# A nanobody against a DUF2524 domain-containing protein

The target is a DUF2524 domain-containing protein from Paenibacillaceae, possibly a single domain of it: MLDQVESNYNCANASTDLPNLLQELNQLELAAADGQSDEQQQQLNRIRNQIHFIRNKCDIPHES

The starting binder is a nanobody (VHH): QVQLVESGGGVVQTGDSLMLSCTVSGHTSSNLNVGWFRQTPRKQREFVAAIYSIMDFTIYGNSVKGRFTVSRDNAKNMVYLRMNSLKPEDTAVYFCAVSRDPYGGVLLEKDYDYWGQGTQVTVSS

Predicted starting complex, target first:
Amino acid sequence: MLDQVESNYNCANASTDLPNLLQELNQLELAAADGQSDEQQQQLNRIRNQIHFIRNKCDIPHES
Amino acid sequence: QVQLVESGGGVVQTGDSLMLSCTVSGHTSSNLNVGWFRQTPRKQREFVAAIYSIMDFTIYGNSVKGRFTVSRDNAKNMVYLRMNSLKPEDTAVYFCAVSRDPYGGVLLEKDYDYWGQGTQVTVSS
Repeated sequence: MLDQVESNYNCANASTDLPNLLQELNQLELAAADGQSDEQQQQLNRIRNQIHFIRNKCDIPHES
Repeated sequence: QVQLVESGGGVVQTGDSLMLSCTVSGHTSSNLNVGWFRQTPRKQREFVAAIYSIMDFTIYGNSVKGRFTVSRDNAKNMVYLRMNSLKPEDTAVYFCAVSRDPYGGVLLEKDYDYWGQGTQVTVSS
């Protein structure tokens, strides 16, 4: 998980950051397979938000 | 309504290569996370590999890493699993599955919305 993702995010980092965020997401989800604590859910939400932000800011292919 | 059809299964020898295909209809495959799972009669479905809609980022199970490659052909709405250096332990029914959540996990059966019928791969010693 990145410390901070802001409007001045450097898109040159996306090719490294997005794979790392997706790996972290999967590891967290696997660790909480039967149920998530509030803390784990907050971490998952932050990672999802960071992925969404980077994808949109850097115009990376998306489902729509 | 999304439909998935696996193909390319068969009987091969140890060390052979085989390519499975997953044909996606009812939705554009480039917008989907697509996973491959396999199942033997005595075990639960095992995660094999997945490809994210985001950057076509791929993830592989430890038992197949380095031997299998997942890829996507958006023009044909197809996802492929190329299996190299096959071993008898790879014998299983292989399923493709899709998720419409680009920000979700891909390792668990519950991550997926739609599943194919499966195709048998048998690796002889």

The site is mostly helical, taking in target Leu18 to Ala33 and the region around Ile51 and Arg55, with a loop near His62 alongside. The binder's CDR2 lies over target Leu18, Pro19 and Leu22, while CDR3 reaches from Asn26 and Glu29 across to Arg48 and Arg55. Numbering is sequential along each chain, with no antibody scheme applied.

All structures and binding outcomes here come from computation, and none is measured. Each candidate is compared with the reference, the best design up to that point.

## CDR3 and the edge of CDR1

After p.Gly105Asn/p.Leu107Tyr, the predicted affinity for the target is far lower. In the reference, binder Gly105 grazes target Leu25, Asn26 and Glu29, and Leu107 rests against Asn26. The candidate has no reliable docking arrangement, so there are no new contacts to read. Both edits add bulk near the helix, which suggests crowding, but their effects cannot be separated.

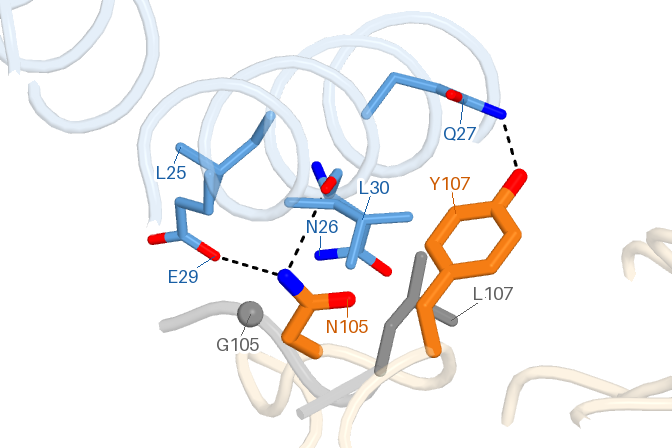
The p.Gly105Asn/p.Leu107Tyr edits beside target Leu25, Asn26, Glu29 and Leu30, with old side chains in gray, new ones in orange and target residues in blue. Throughout, dashed lines are the polar contacts of just the one model drawn; the text goes by what most predictions agree on, which may be fewer bonds.

Once p.Tyr103Leu is made, the modelled interaction is about as strong as in the reference. Binder Tyr103 lies against target Arg48, Ile51, His52 and Arg55 and hydrogen-bonds to the last two. Leucine keeps a backbone hydrogen bond to Arg48 and the packing on Arg48 and Ile51, while binder Ile54 picks up target Leu22. The tyrosine's side-chain hydrogen bonds therefore look dispensable, but with no gain the reference stands.

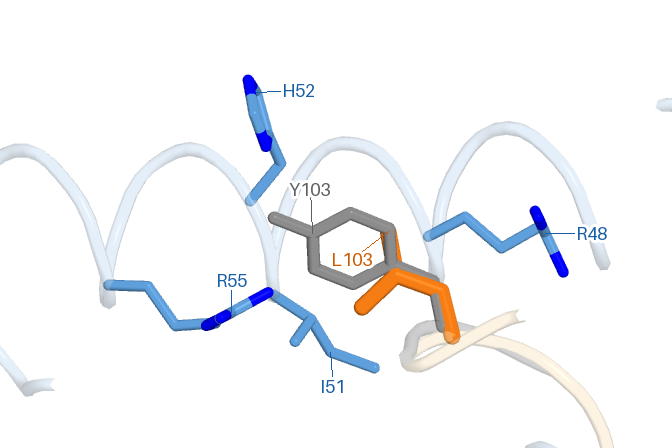
The p.Tyr103Leu edit with target Arg48, Ile51, His52 and Arg55.

The p.Asn31Thr variant, modelled in complex with the target, seems no different as a binder. In CDR1, Asn31 only brushes target His62, whereas threonine settles against Glu63. Binder Ile54, Leu107 and Leu108 also gain contact with target Leu22, Leu30 and Glu29, respectively. These additions bring no clear benefit, and the edit is left behind.

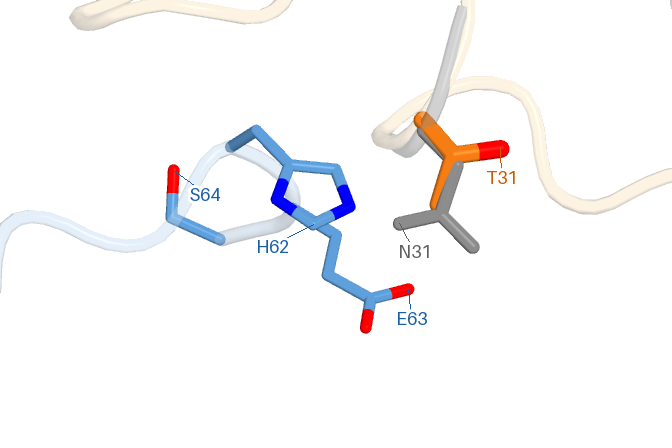
The p.Asn31Thr edit near target His62, Glu63 and Ser64.

The model estimates that p.Lys110Arg leaves binding essentially unchanged. Binder Lys110 hardly reaches target Ala33. Arginine keeps the positive charge and hydrogen-bonds to the Ala33 backbone, and binder Leu107 again meets target Leu30. A hydrogen bond at the rim competes with water, which may be why it counts for little. The starting design remains the reference.

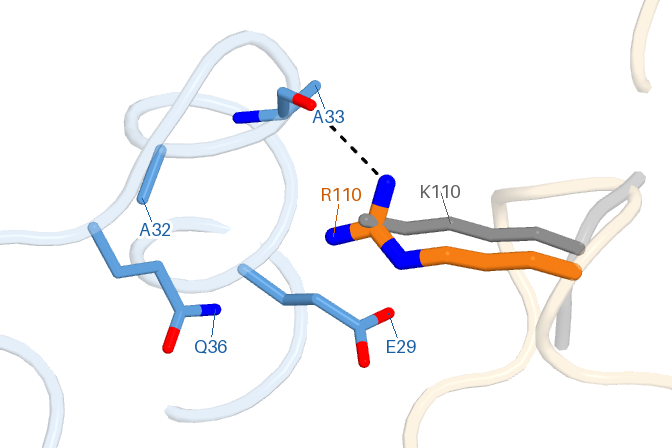
The p.Lys110Arg edit with target Glu29, Ala32, Ala33 and Gln36.

## Along the helix around target Asn26

For p.Phe57Val, predicted affinity is far below that of the reference. The binder's Phe57 ring, in CDR2, covers target Pro19, Leu22 and Gln23, and with valine the complex cannot be placed with confidence. Valine is still hydrophobic, but it is probably too short to span this patch and lacks the flat face that sits well on proline.

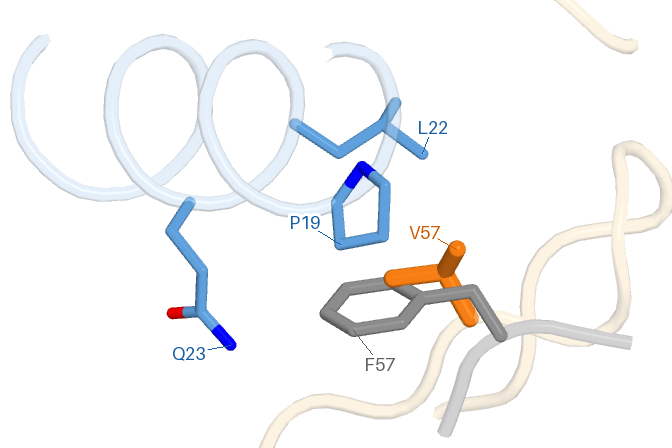
The p.Phe57Val edit opposite target Pro19, Leu22 and Gln23.

Given p.Gly105Glu, the binder will likely bind much worse. Where binder Gly105 skims target Leu25, Asn26 and Glu29, glutamate yields no trustworthy complex. This time position 105 changes alone, so it is sensitive in its own right. The simplest inference is a lack of room, perhaps aggravated by placing a negative charge near target Glu29.

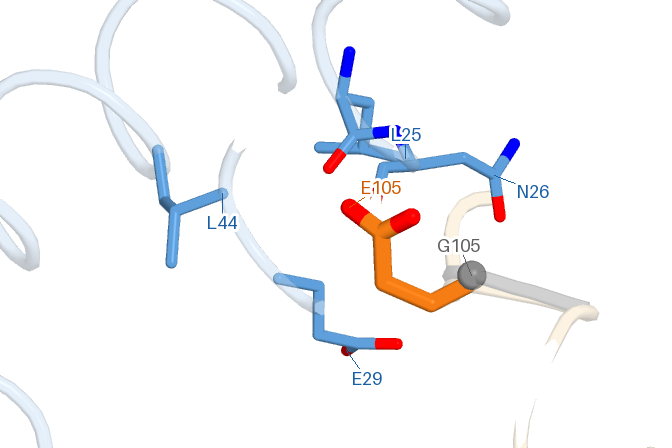
The p.Gly105Glu variant laid onto the reference pose, with target Leu25, Asn26, Glu29 and Leu44.

After p.Val106Thr, the computed affinity is lower. Binder Val106 hydrogen-bonds to target Asn26 through its backbone, which threonine could in principle do too, yet the candidate's placement is uncertain. The contacts do not explain the loss. Since the two side chains are nearly the same shape, exchanging a methyl for a hydroxyl may unsettle the loop itself.

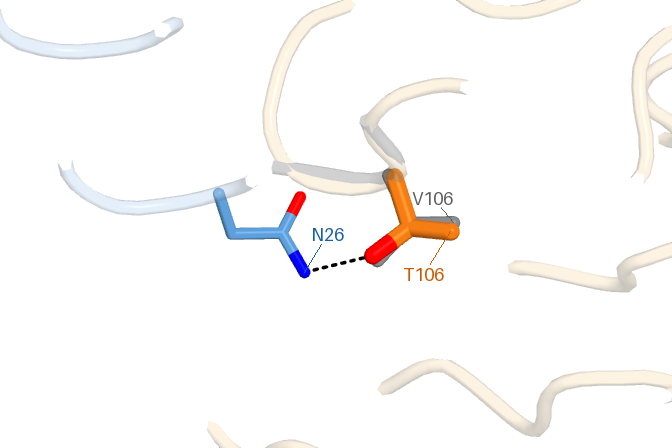
The p.Val106Thr edit next to target Asn26.

## The CDR2 face and its CDR3 partners

Once p.Met55Ile/p.Lys110Arg is made, the predicted interaction is strengthened, and this candidate becomes the reference. Binder Met55 lies on target Ser15 and Leu18, whereas Ile55 lies on Leu18 and Pro19, a more uniformly nonpolar surface for a compact, branched side chain. Binder Arg110 only grazes target Glu29 and Ala33.

Elsewhere, binder Ile54 gains target Pro61 and binder Leu107 gains target Leu30. Binder Tyr103 picks up target Leu22, while losing its hold on Arg48 and its hydrogen bond to His52. Because p.Lys110Arg alone is neutral, the gain probably involves Ile55, but that edit is never tested alone and may need its partner. Both are carried forward.

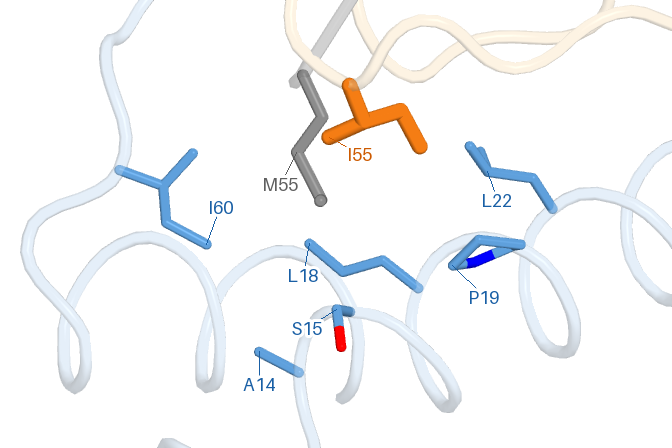
The p.Met55Ile edit among target Ala14, Ser15, Leu18, Pro19, Leu22 and Ile60.

Modelled with the target, the p.Phe57Met/p.Gly105Leu variant appears to be a much weaker binder. In the reference, binder Phe57 covers target Pro19 and Leu22, and Gly105 remains just within reach of the helix. The candidate gives no dependable structure of the complex. Losing the ring or filling the space at 105 could each be responsible, as both positions have already proved sensitive.

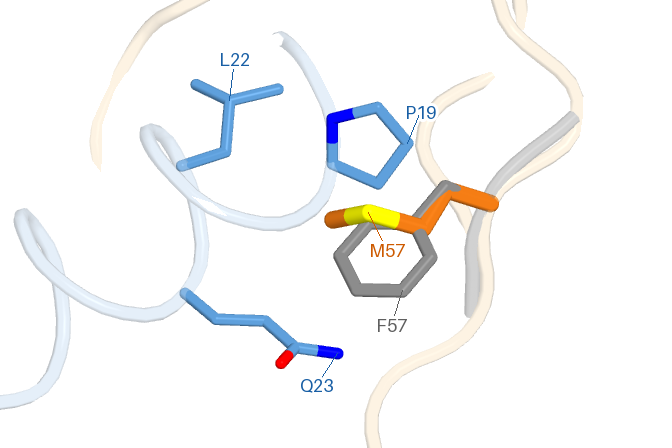
The p.Phe57Met edit with target Pro19, Leu22 and Gln23.

The model estimates that p.Tyr52Trp/p.Phe57Trp sharply diminishes binding. Binder Tyr52 rests on target Leu22 and hydrogen-bonds to Asn26, with Phe57 sharing Leu22 beside it. With two tryptophans, no convincing binding mode emerges. Aromatic character alone is evidently not enough. The larger rings may crowd each other, and Tyr52's hydroxyl is gone, but neither edit can be singled out.

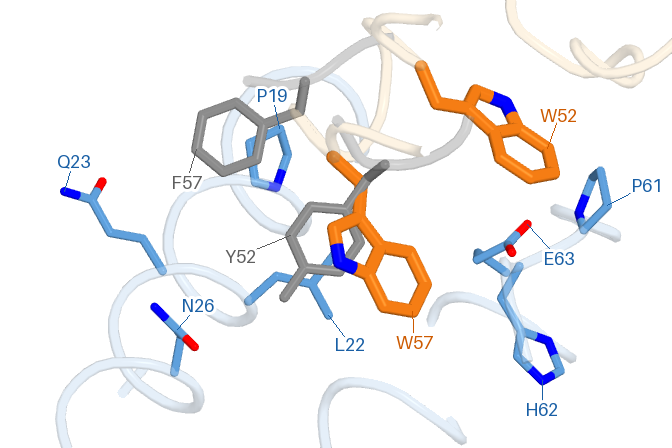
The p.Tyr52Trp/p.Phe57Trp edits with target Pro19, Leu22, Gln23, Asn26 and Pro61 to Glu63.

## Polar and charged groups around the site

With p.Asn31Thr, now on the updated reference, predicted affinity is similar. Here binder Asn31 hydrogen-bonds to the backbone of target His62, and threonine trades that bond for packing against Glu63. The same result on two backgrounds suggests that this CDR1 position is peripheral. Asn31 stays.

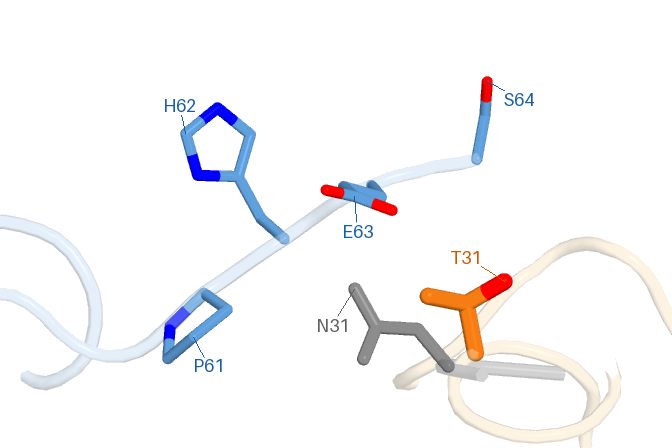
The p.Asn31Thr edit alongside target Pro61, His62, Glu63 and Ser64.

If the binder is given p.Tyr52Glu, it is expected to bind far worse. The tyrosine's packing on target Leu22 and hydrogen bond to Asn26 give way to a complex too uncertain to interpret. Glutamate can accept a hydrogen bond, but it offers a charge where Leu22 meets a ring. Tyrosine probably suits this spot because it serves both a nonpolar and a polar neighbour.

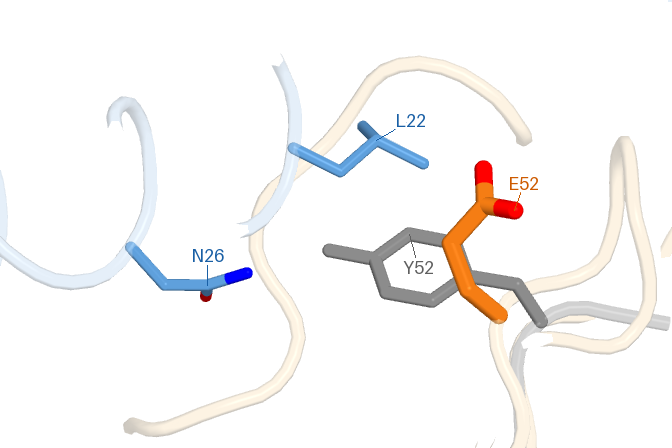
The p.Tyr52Glu variant superimposed on the reference pose, with target Leu22 and Asn26.

After p.Leu108Lys, the predicted affinity is much lower. Binder Leu108 sits against target Ala33, close to Leu30, and the lysine candidate finds no well-defined position on the target. Pairing with nearby target Glu29 might look attractive on paper, but the result suggests that nonpolar packing matters more here, or that leucine helps hold CDR3 in shape.

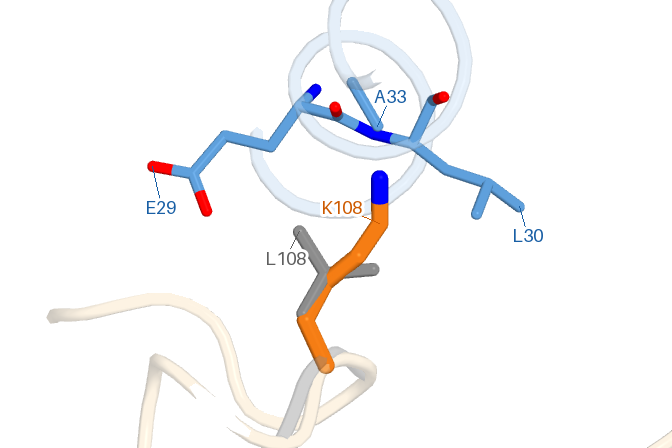
The p.Leu108Lys variant placed on the reference pose, with target Glu29, Leu30 and Ala33.

Once p.Asp111Asn is made, the computed interaction is strengthened, and the edit joins the reference. Binder Asp111 puts a negative charge close to target Glu29. Asparagine is almost the same size but neutral, and its amide donates a hydrogen bond to that glutamate. Turning a repulsion into an attraction is the likely explanation. Meanwhile, binder Ile55 gains contact with target Leu22 as binder Tyr103 loses it.

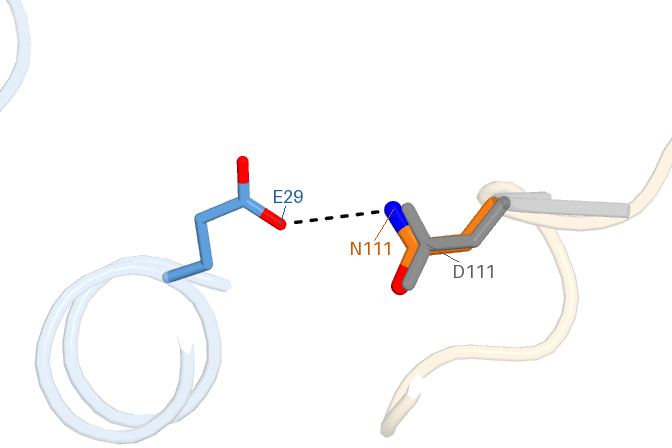
The p.Asp111Asn edit facing target Glu29.

## CDR3 against the target helices

The p.Gly105Ala variant is, in the modelled complex, seemingly a weaker binder. Alanine packs against target Leu25, Asn26 and Glu29, which glycine only skims, but binder Leu108 loses its contacts with target Glu29 and Leu30. Even a methyl group may prop the loop away from the helix, or disfavor a backbone shape that glycine allows. Either reading fits the candidates with larger residues here, and Gly105 is kept.

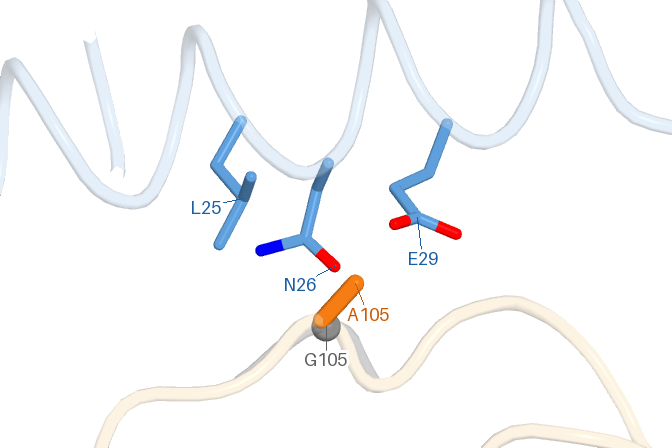
The p.Gly105Ala edit beside target Leu25, Asn26 and Glu29.

The model estimates that p.Tyr103Phe boosts binding, so it is carried forward. In the reference, binder Tyr103 contacts target Ile51 and Arg55 without its original hydrogen bonds. Phenylalanine keeps that packing and adds target Leu22 and Ile60, although binder Ile55 lets go of Leu22. Shedding the hydroxyl plausibly lets the ring settle among nonpolar residues. Leucine, neutral on the starting background, also lacks the hydroxyl but may be too small to reach as far.

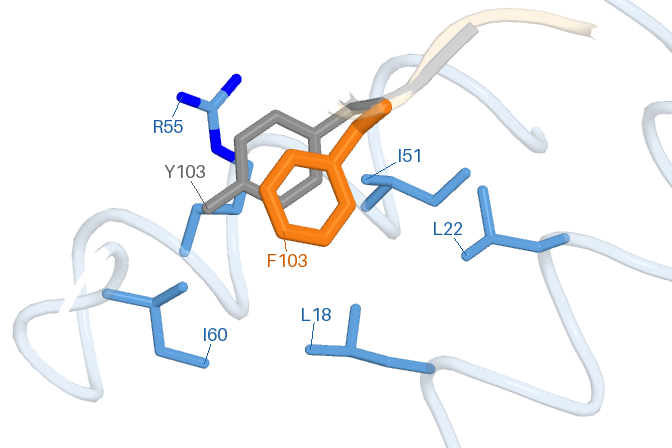
The p.Tyr103Phe edit among target Leu18, Leu22, Ile51, Arg55 and Ile60.

## What the target asks of a binder

The best design carries p.Met55Ile/p.Tyr103Phe/p.Lys110Arg/p.Asp111Asn. It is predicted to bind far better than the starting nanobody, with moderate confidence in the modelled interface.

Its sequence is: QVQLVESGGGVVQTGDSLMLSCTVSGHTSSNLNVGWFRQTPRKQREFVAAIYSIIDFTIYGNSVKGRFTVSRDNAKNMVYLRMNSLKPEDTAVYFCAVSRDPFGGVLLERNYDYWGQGTQVTVSS

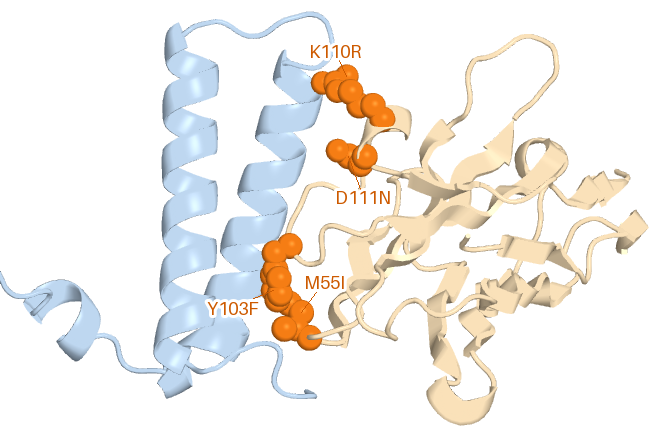
The whole final complex, with the target in pale blue, the binder in pale orange and side chains that differ from the start as orange spheres.

The predictions favor nonpolar cover for the surface around target Leu22. Binder Phe57 lies over Pro19, Leu22 and Gln23, while Phe103 bridges the target's Leu22, Ile51, Arg55 and Ile60. Binder Ile55 covers target Leu18 and Pro19, and Ile54 meets target Pro61. Further along the helix, the binder's leucines at 107 and 108 both rest on target Leu30, with Leu108 extending to Ala33.

The favored polar contacts are specific. Target Asn26 takes hydrogen bonds from binder Tyr52 and the Val106 backbone, and target Glu29 prefers a neutral donor at binder position 111 to another acid. Binder positions 31 and 110 appear tolerant of the conservative changes tried.

The predictions argue against replacing binder Gly105, shrinking Phe57, enlarging the rings at 52 and 57 together, adding a hydroxyl at 106, or putting glutamate at 52 or lysine at 108. They favor side chains that fit the available space and leave the neighbouring CDR3 packing intact.